Client: How does a nanobody hold a surface where greasy side chains lie among polar and charged ones, so that covering the former risks stripping water from the latter? My target is a TIGR02594 family protein from Pseudomonadota.

Target sequence: MHRRAVLGGGMGALAIAVGGWRPAMASPPGVGIEEPVLFPEGKPVPTVEQILASLPRFQGGHPAYAKEIEKGRRIMEGCARDVAPMAVAQYFATLCGGALNEEYGDDAHLYAQEWPVRANPVIVDFFNATSTRVPNGDVTPWCAAFVNWCLWRSGAVDGTNSAASSSFRSWKLATTEPRPGDIVVFQHKHDAWKGHVGFFISRTAGGTYVLGGNQMPLRRDLPPGTYEARNTGEVNVKLLPDNGKDLKLHSFRTVDGLRGG

Starting nanobody: EVQLVESGGGLVQPGGSLRLSCAASGFTFRYYNMGWFRQAPGQEREFVALIRPSGGSTDYSDSARGRFTISRDNAKNTVYLQMNSLKPEDTGVYFCAAQVVTDSVPAEAFVYWGQGTQVTVSS

This is the structural model for those sequences.
Amino acid sequence: MHRRAVLGGGMGALAIAVGGWRPAMASPPGVGIEEPVLFPEGKPVPTVEQILASLPRFQGGHPAYAKEIEKGRRIMEGCARDVAPMAVAQYFATLCGGALNEEYGDDAHLYAQEWPVRANPVIVDFFNATSTRVPNGDVTPWCAAFVNWCLWRSGAVDGTNSAASSSFRSWKLATTEPRPGDIVVFQHKHDAWKGHVGFFISRTAGGTYVLGGNQMPLRRDLPPGTYEARNTGEVNVKLLPDNGKDLKLHSFRTVDGLRGG
Amino acid sequence: EVQLVESGGGLVQPGGSLRLSCAASGFTFRYYNMGWFRQAPGQEREFVALIRPSGGSTDYSDSARGRFTISRDNAKNTVYLQMNSLKPEDTGVYFCAAQVVTDSVPAEAFVYWGQGTQVTVSS
């Protein structure tokens, strides 16, 4: 029933270009931070109000952002269908790592990470696989939207239709023996409504490698496991402890068909 | 249904060469880092070489650098290891593996593994 909005919402990425869930009305973490990667053209940075007023027009109107919206559409259309959900997630991680820049242009890797001053149309489009009506651009936490989009794009299994990571805590079946492509869920230690969700890759002693969205950016110019100190997100693989500073492991989730064949 | 199938192993004399191949299926090969590992009897599996999706960026263990060359053919879903100047200490089972998104080499990030192919360097 409500899942049908996801199926019919291919255009929702363009319609949901603003705002997201932010617990505080102070400057959002991704907004107000100057990010040279996302605004290198030497032009004045538009205000949040100017961005918000212009975003509905990206679907057909605003010349300054029409190319970004079109490239986002090309990137989403280039993602394979009828593959396992983790293979969909891997596409965006490969994009984020720059390996698809020859295919989509030298800035294509930026489409798998948050943009500091305006909505990333790819990240906004992930919310079309959820019931979230108006995300606050790509600064709305999007790990669950990403997982739901991967499930939806794959067509393999139904998602949760929710942008809340907590919706995965009871999703399908629990397992104590996760395999690559299963889903891993974390719960925030101090706010039961918050958490994180991604695809299980492998275990280490006391931790899990997670392929997920809205994860702290890798410093690819530095040794493995080095992450950007800024509060922003991308699609990558990150080692998350079972009992971390803010998150604790909740469960691993699985269902027949989730991992393919 | 993911498969990594190694071939090209065998018996070779010291100083000789071998070319290992690994045919991949069941996943989108061009999106993964590909690597080679080896395991001698009684030893832990050790890293040999890694190649990133673009094919131009590679890493080698100290023992492989200068003697071994990893390459990939994304059109054929195949990764190769050209091994030159082989030594008896190169003897072992060589495994092909696929790694999900990382510049890291930890075995924990490698999610698909082949069965291995035996390489024996002996007079």

Consultant: It has to fit the nonpolar parts while offering partners to the polar groups it buries. Every structure and binding outcome here is a prediction from modelled complexes, not a measurement. Numbering is sequential along each chain, and substitutions are always in the binder's loops, CDR1, CDR2 or CDR3. Each design is built on and compared with the reference, the best so far. Initially that is your starting nanobody, which has no reliable pose on the target.

Client: How does affinity change with Y31N+Y32N+V100I+V101W?

Consultant: Predicted affinity falls. CDR1 trades two aromatic rings for small amides while CDR3 gains bulk. Neither version is placed reliably, so contacts cannot explain the loss.

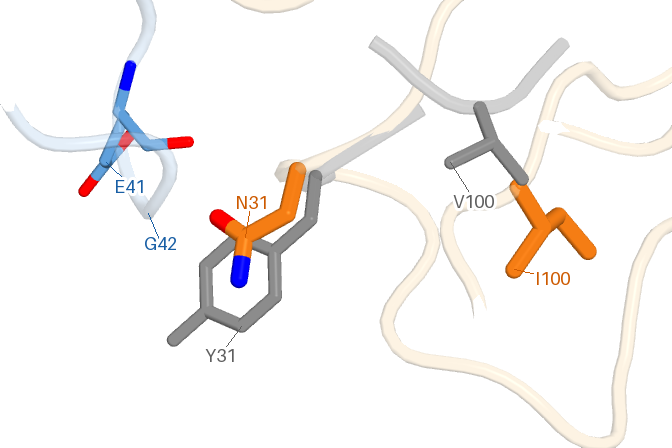
Y31N+V100I near target E41 and G42, with the old binder laid onto the new pose, old side chains in gray, new ones in orange and target residues in blue. Here and below, any dashes link polar atoms that lie close in one sampled model; the text follows the consensus of the predictions, so the two can differ.

Client: True or false: V101P binds less tightly than the reference.

Consultant: True, it is predicted to bind less tightly. Proline removes a backbone NH and restricts CDR3's shape, but there is no dependable pose to show whether that is the cause.

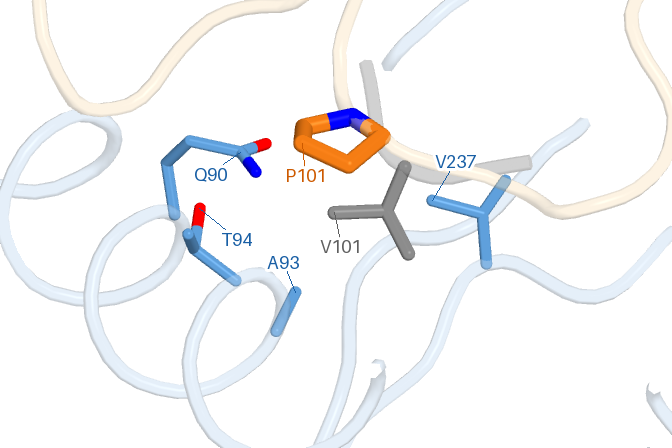
V101P with target Q90, A93, T94 and V237.

Client: Does V111F weaken or strengthen the grip?

Consultant: It weakens the modelled grip. This CDR3 position stays hydrophobic but gains a ring. The extra bulk may fit poorly, though the contacts are uncertain.

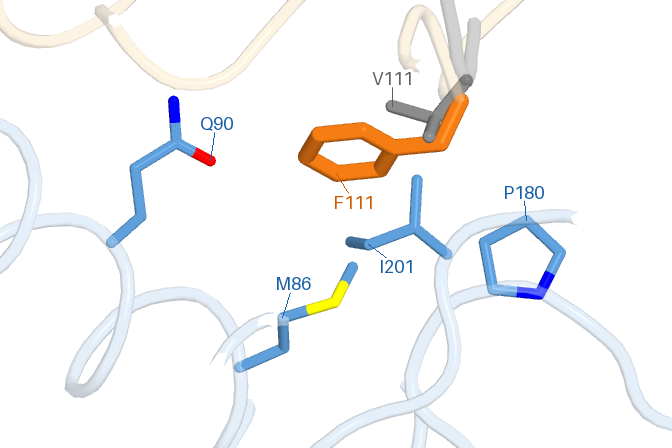
V111F with target M86, Q90, P180 and I201.

Client: Predict the consequence of R30L+Y31Q+V100F+E108Q for target engagement.

Consultant: Weaker engagement is expected. CDR1 loses a positive charge and a ring, while CDR3 gains a ring and loses a negative charge. No single substitution can be blamed.

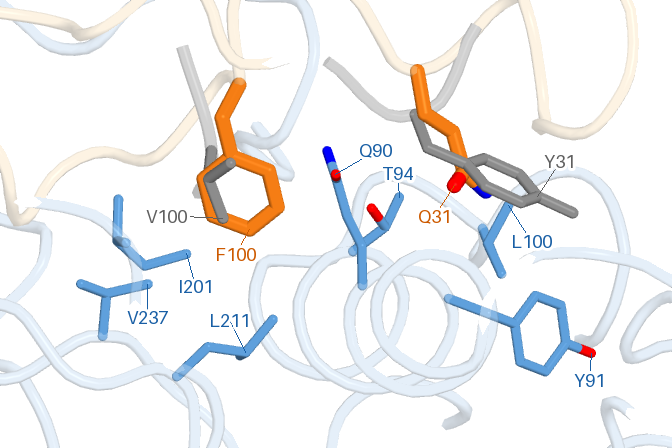
Y31Q+V100F with target Q90, Y91, T94, L100, I201, L211 and V237.

Client: Is binding preserved, improved or reduced following V111A?

Consultant: Reduced, in the prediction. Alanine trims two methyl groups from the side chain. Since phenylalanine also loses, valine's intermediate size may suit this position, although no trustworthy pose confirms it.

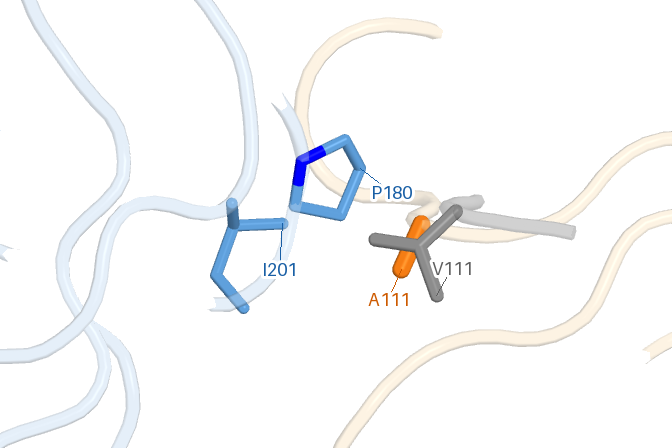
V111A with target P180 and I201.

Client: Describe the change in affinity from Y31H+V101A+S104G+V111G.

Consultant: Predicted affinity falls. All four side chains shrink, and two glycines enter CDR3. Less packing surface and a floppier loop are plausible costs, but the placement remains unresolved.

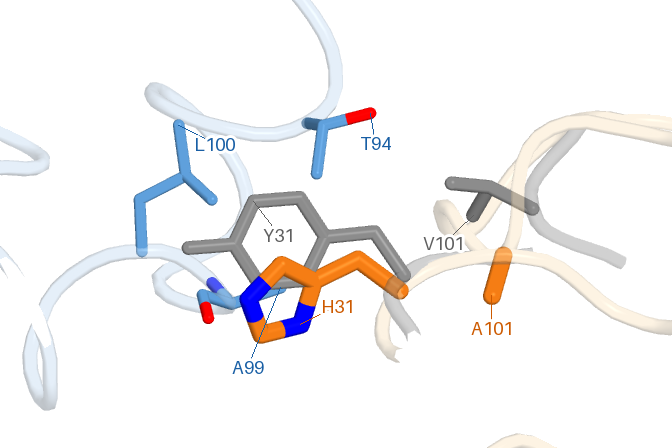
Y31H+V101A near target T94, A99 and L100, with the old binder laid onto the new pose.

Client: True or false: P53V+V100L+S104E+V111A loosens binding.

Consultant: True, computed binding is looser. CDR2 loses a rigid proline, and CDR3 gains a charge and redistributes its nonpolar bulk. V111A, unfavorable alone, may contribute.

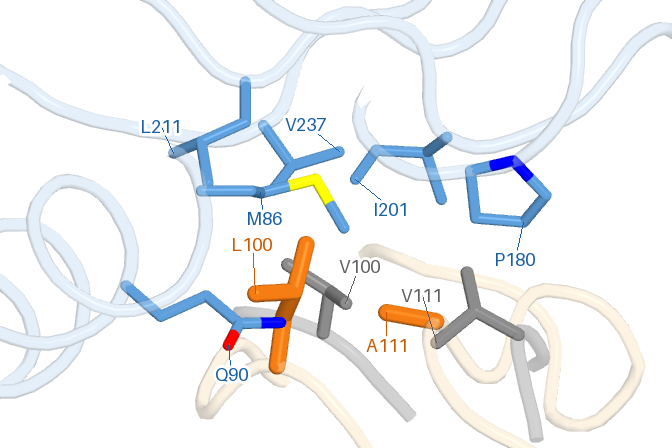
V100L+V111A with target M86, Q90, P180, I201, L211 and V237.

Client: Does Y31T+Y32S+P53Y+V100E strengthen or weaken the grip?

Consultant: It weakens the predicted grip. Small hydroxyl side chains replace the CDR1 tyrosines, CDR2 gains a ring, and a CDR3 valine becomes acidic. Without a settled pose, the reason stays open.

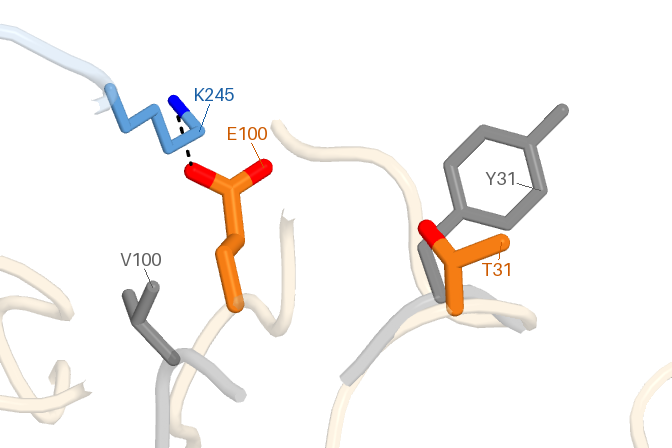
Y31T+V100E near target K245, with the old binder laid onto the new pose.

Client: What do you predict for engagement with S104T?

Consultant: Probably no change in modelled engagement. Threonine keeps the hydroxyl at this CDR3 position and adds a methyl, an apparently tolerated difference. The starting nanobody remains the reference.

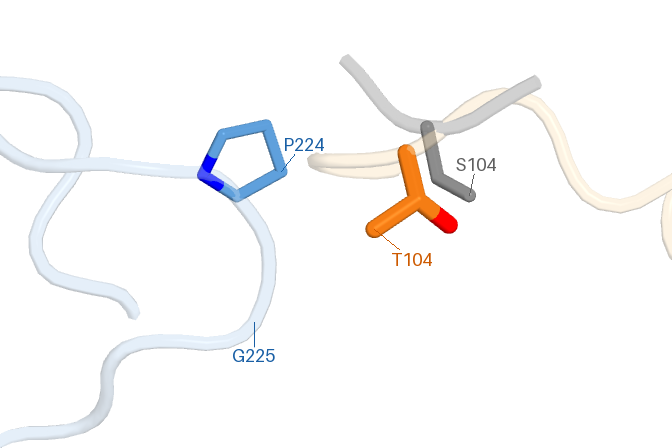
S104T with target P224 and G225.

Client: Does Y31K preserve, improve or reduce binding?

Consultant: It reduces predicted binding. A flexible, positively charged chain replaces the CDR1 ring. Because this substitution comes alone, it suggests that tyrosine offers something lysine lacks, though no reliable contacts show what.

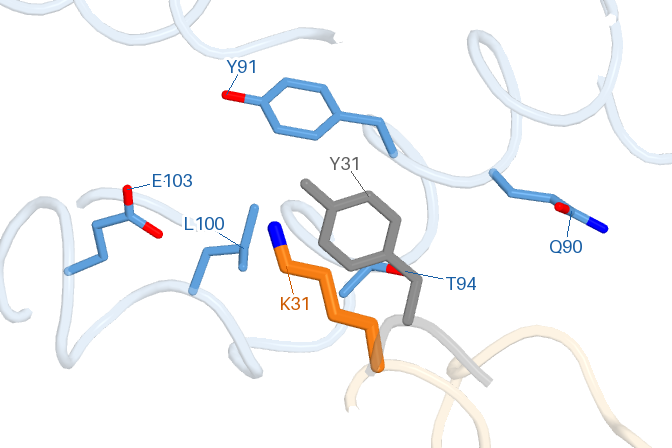
Y31K with target Q90, Y91, T94, L100 and E103.

Client: What happens to affinity with Y32N+V100L+V101M+Y112F?

Consultant: Predicted affinity falls. CDR1 loses a ring, two CDR3 valines give way to longer side chains, and position 112 loses its hydroxyl. Their effects cannot be separated.

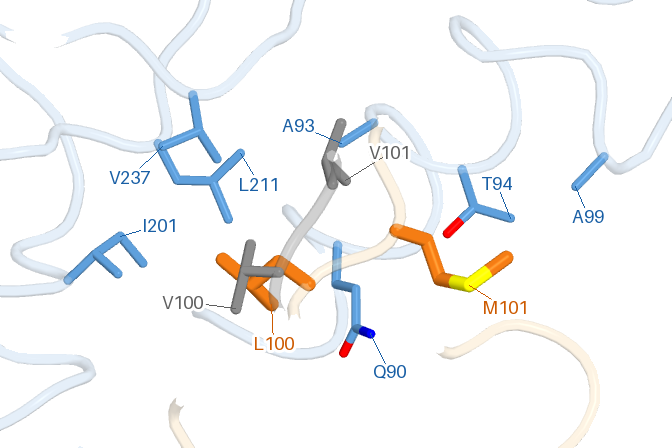
V100L+V101M with target Q90, A93, T94, A99, I201, L211 and V237.

Client: True or false: E108Y binds less tightly than the reference.

Consultant: True, according to the prediction. A large neutral ring replaces a CDR3 carboxylate. Either charge or shape could matter, as neither version docks convincingly.

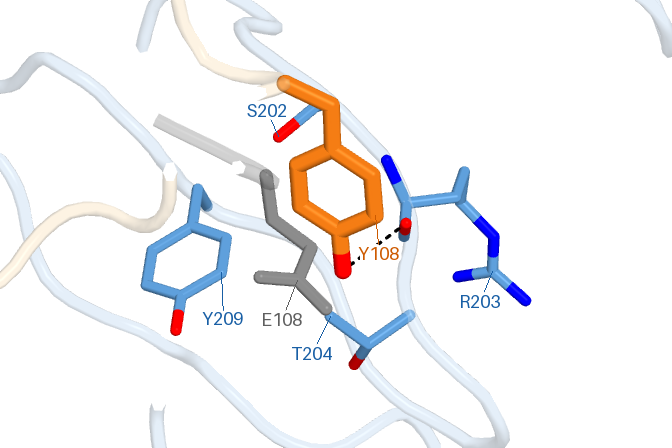
E108Y with target S202, R203, T204 and Y209.

Client: Does Y32F+Q99N+S104D+V111A weaken or strengthen the grip?

Consultant: Neither, the predicted grip is essentially unchanged, and the reference stays. CDR1 loses a hydroxyl, while CDR3 gains an acid and has two side chains shortened. Since V111A alone loses, the others may compensate for it.

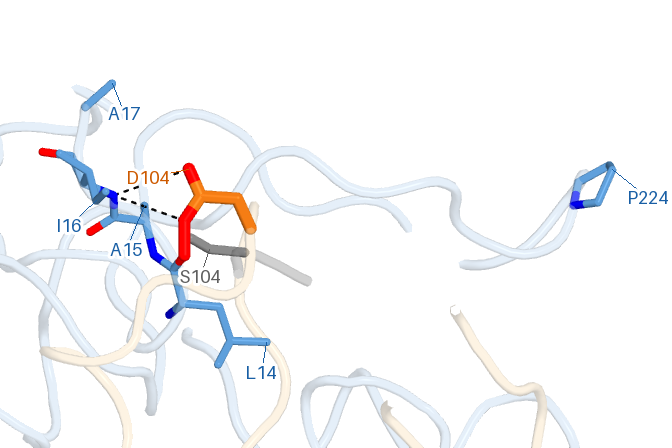
S104D with target L14, A15, I16, A17 and P224.

Client: Predict the consequence of P106A for engagement.

Consultant: Stronger engagement is expected, and this design becomes the reference. Where the proline version has no reliable placement, this one has a defined pose. Binder A106 only grazes Y209 on a target strand, so direct contact explains little. Removing proline may instead let CDR3 adopt a shape that positions its neighbors better.

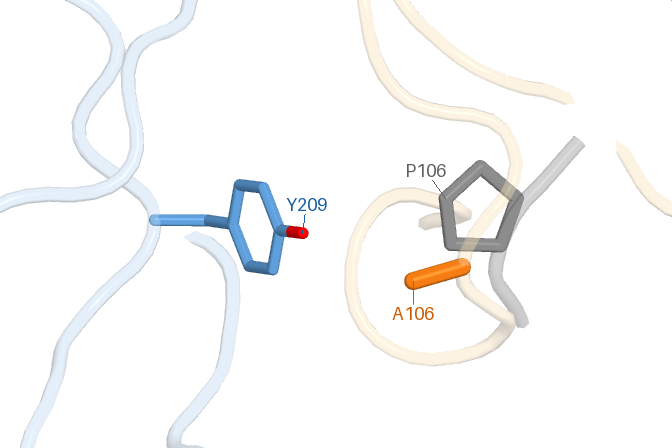
P106A with target Y209.

Client: On that reference, is binding preserved, improved or reduced following E108Y?

Consultant: Reduced, in the prediction. Binder E108 lies against target T204 and Y209, and its backbone hydrogen-bonds to target S202. With tyrosine, the pose becomes uncertain again. Tyrosine could make the same backbone bond, so I infer that its bulk or missing charge disturbs the loop's seating. The reference keeps P106A alone.

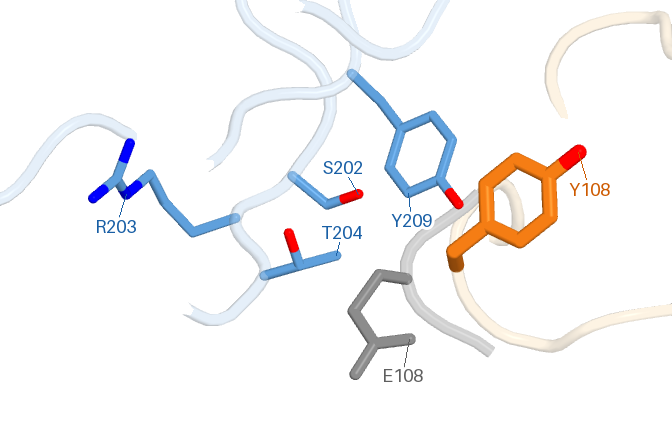
E108Y with target S202, R203, T204 and Y209.

Client: Describe the change in affinity from R30K+P53A+Q99R+V101P.

Consultant: Predicted affinity rises sharply, making this the reference. In CDR1, R30 forms a salt bridge with target E103, whereas K30 merely brushes target A99. In CDR2, P53 rests against that same A99, while A53 hardly reaches it. In CDR3, neither Q99 nor R99 has a persistent target contact. Binder P101 keeps valine's backbone-to-backbone hydrogen bond with target V237 and adds packing against the target's helical A93, T94 and G97.

The pose also shifts. Binder Y31 loses its backbone hydrogen bond to target T94, but gains packing against target A99 and a hydrogen bond to target E103. Binder S54 now meets target G98, while binder V100 leaves target L211 and V237.

Proline's ring may fit the helix while steadying the loop. Yet V101P alone lowers the starting nanobody's predicted affinity, so any benefit presumably depends on P106A or the accompanying substitutions. None of the four earns the credit individually.

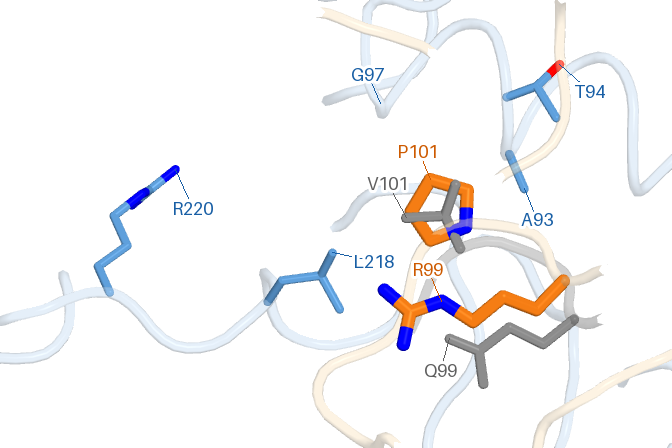
V101P+Q99R with target A93, T94, G97, L218 and R220.

Client: Which design is best overall?

Consultant: The one carrying R30K+P53A+Q99R+V101P+P106A. Its predicted binding is far better than the starting nanobody's, although confidence in the interface is only moderate.

Final sequence: EVQLVESGGGLVQPGGSLRLSCAASGFTFKYYNMGWFRQAPGQEREFVALIRASGGSTDYSDSARGRFTISRDNAKNTVYLQMNSLKPEDTGVYFCAARVPTDSVAAEAFVYWGQGTQVTVSS

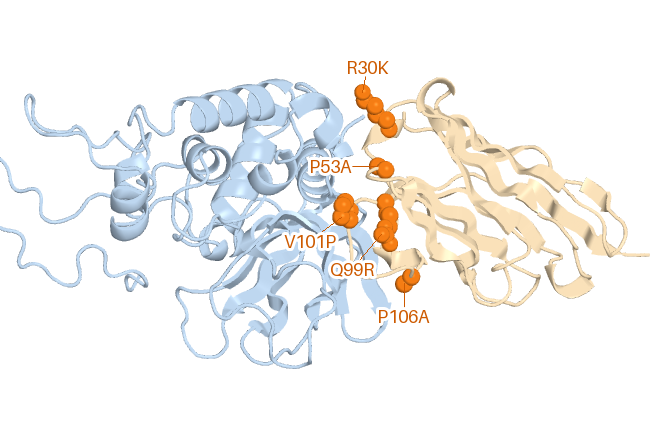
The whole final complex, with the target in pale blue, the binder in pale orange and side chains that differ from the start as orange spheres.

Client: What does this target want from a binder?

Consultant: At the target's helical face, the predictions favor aromatic residues that can also hydrogen-bond, alongside compact nonpolar ones. Binder Y31 nestles against target Y91, T94, A99 and L100 while bonding to E103. Binder Y32 and Y112 both hydrogen-bond to target Q90, and binder S54 to the backbone of target G98. Binder V100 and P101 cover target A93 and T94.

Along the target's strands and loops, the favored design supplies mostly polar partners. Binder P101 and T102 bond to the backbone of target V237. Binder D103 forms a salt bridge with target K238, lies against L218 and bonds to the backbone of R219. Binder S104, E108 and A109 gather around target Y209, and binder V111 meets target I201. Several of these roles, including those of T102 and D103, rest on the model alone, with no substitution to test them.

In the binder, the predictions favor alanine over proline at 106, glutamate over tyrosine at 108, and valine over alanine or phenylalanine at 111. They discourage replacing Y31 or V100, since every design that does so fares worse, although V100 never changes alone. They support proline at 101 only in the company of the other retained substitutions, so keep that set together.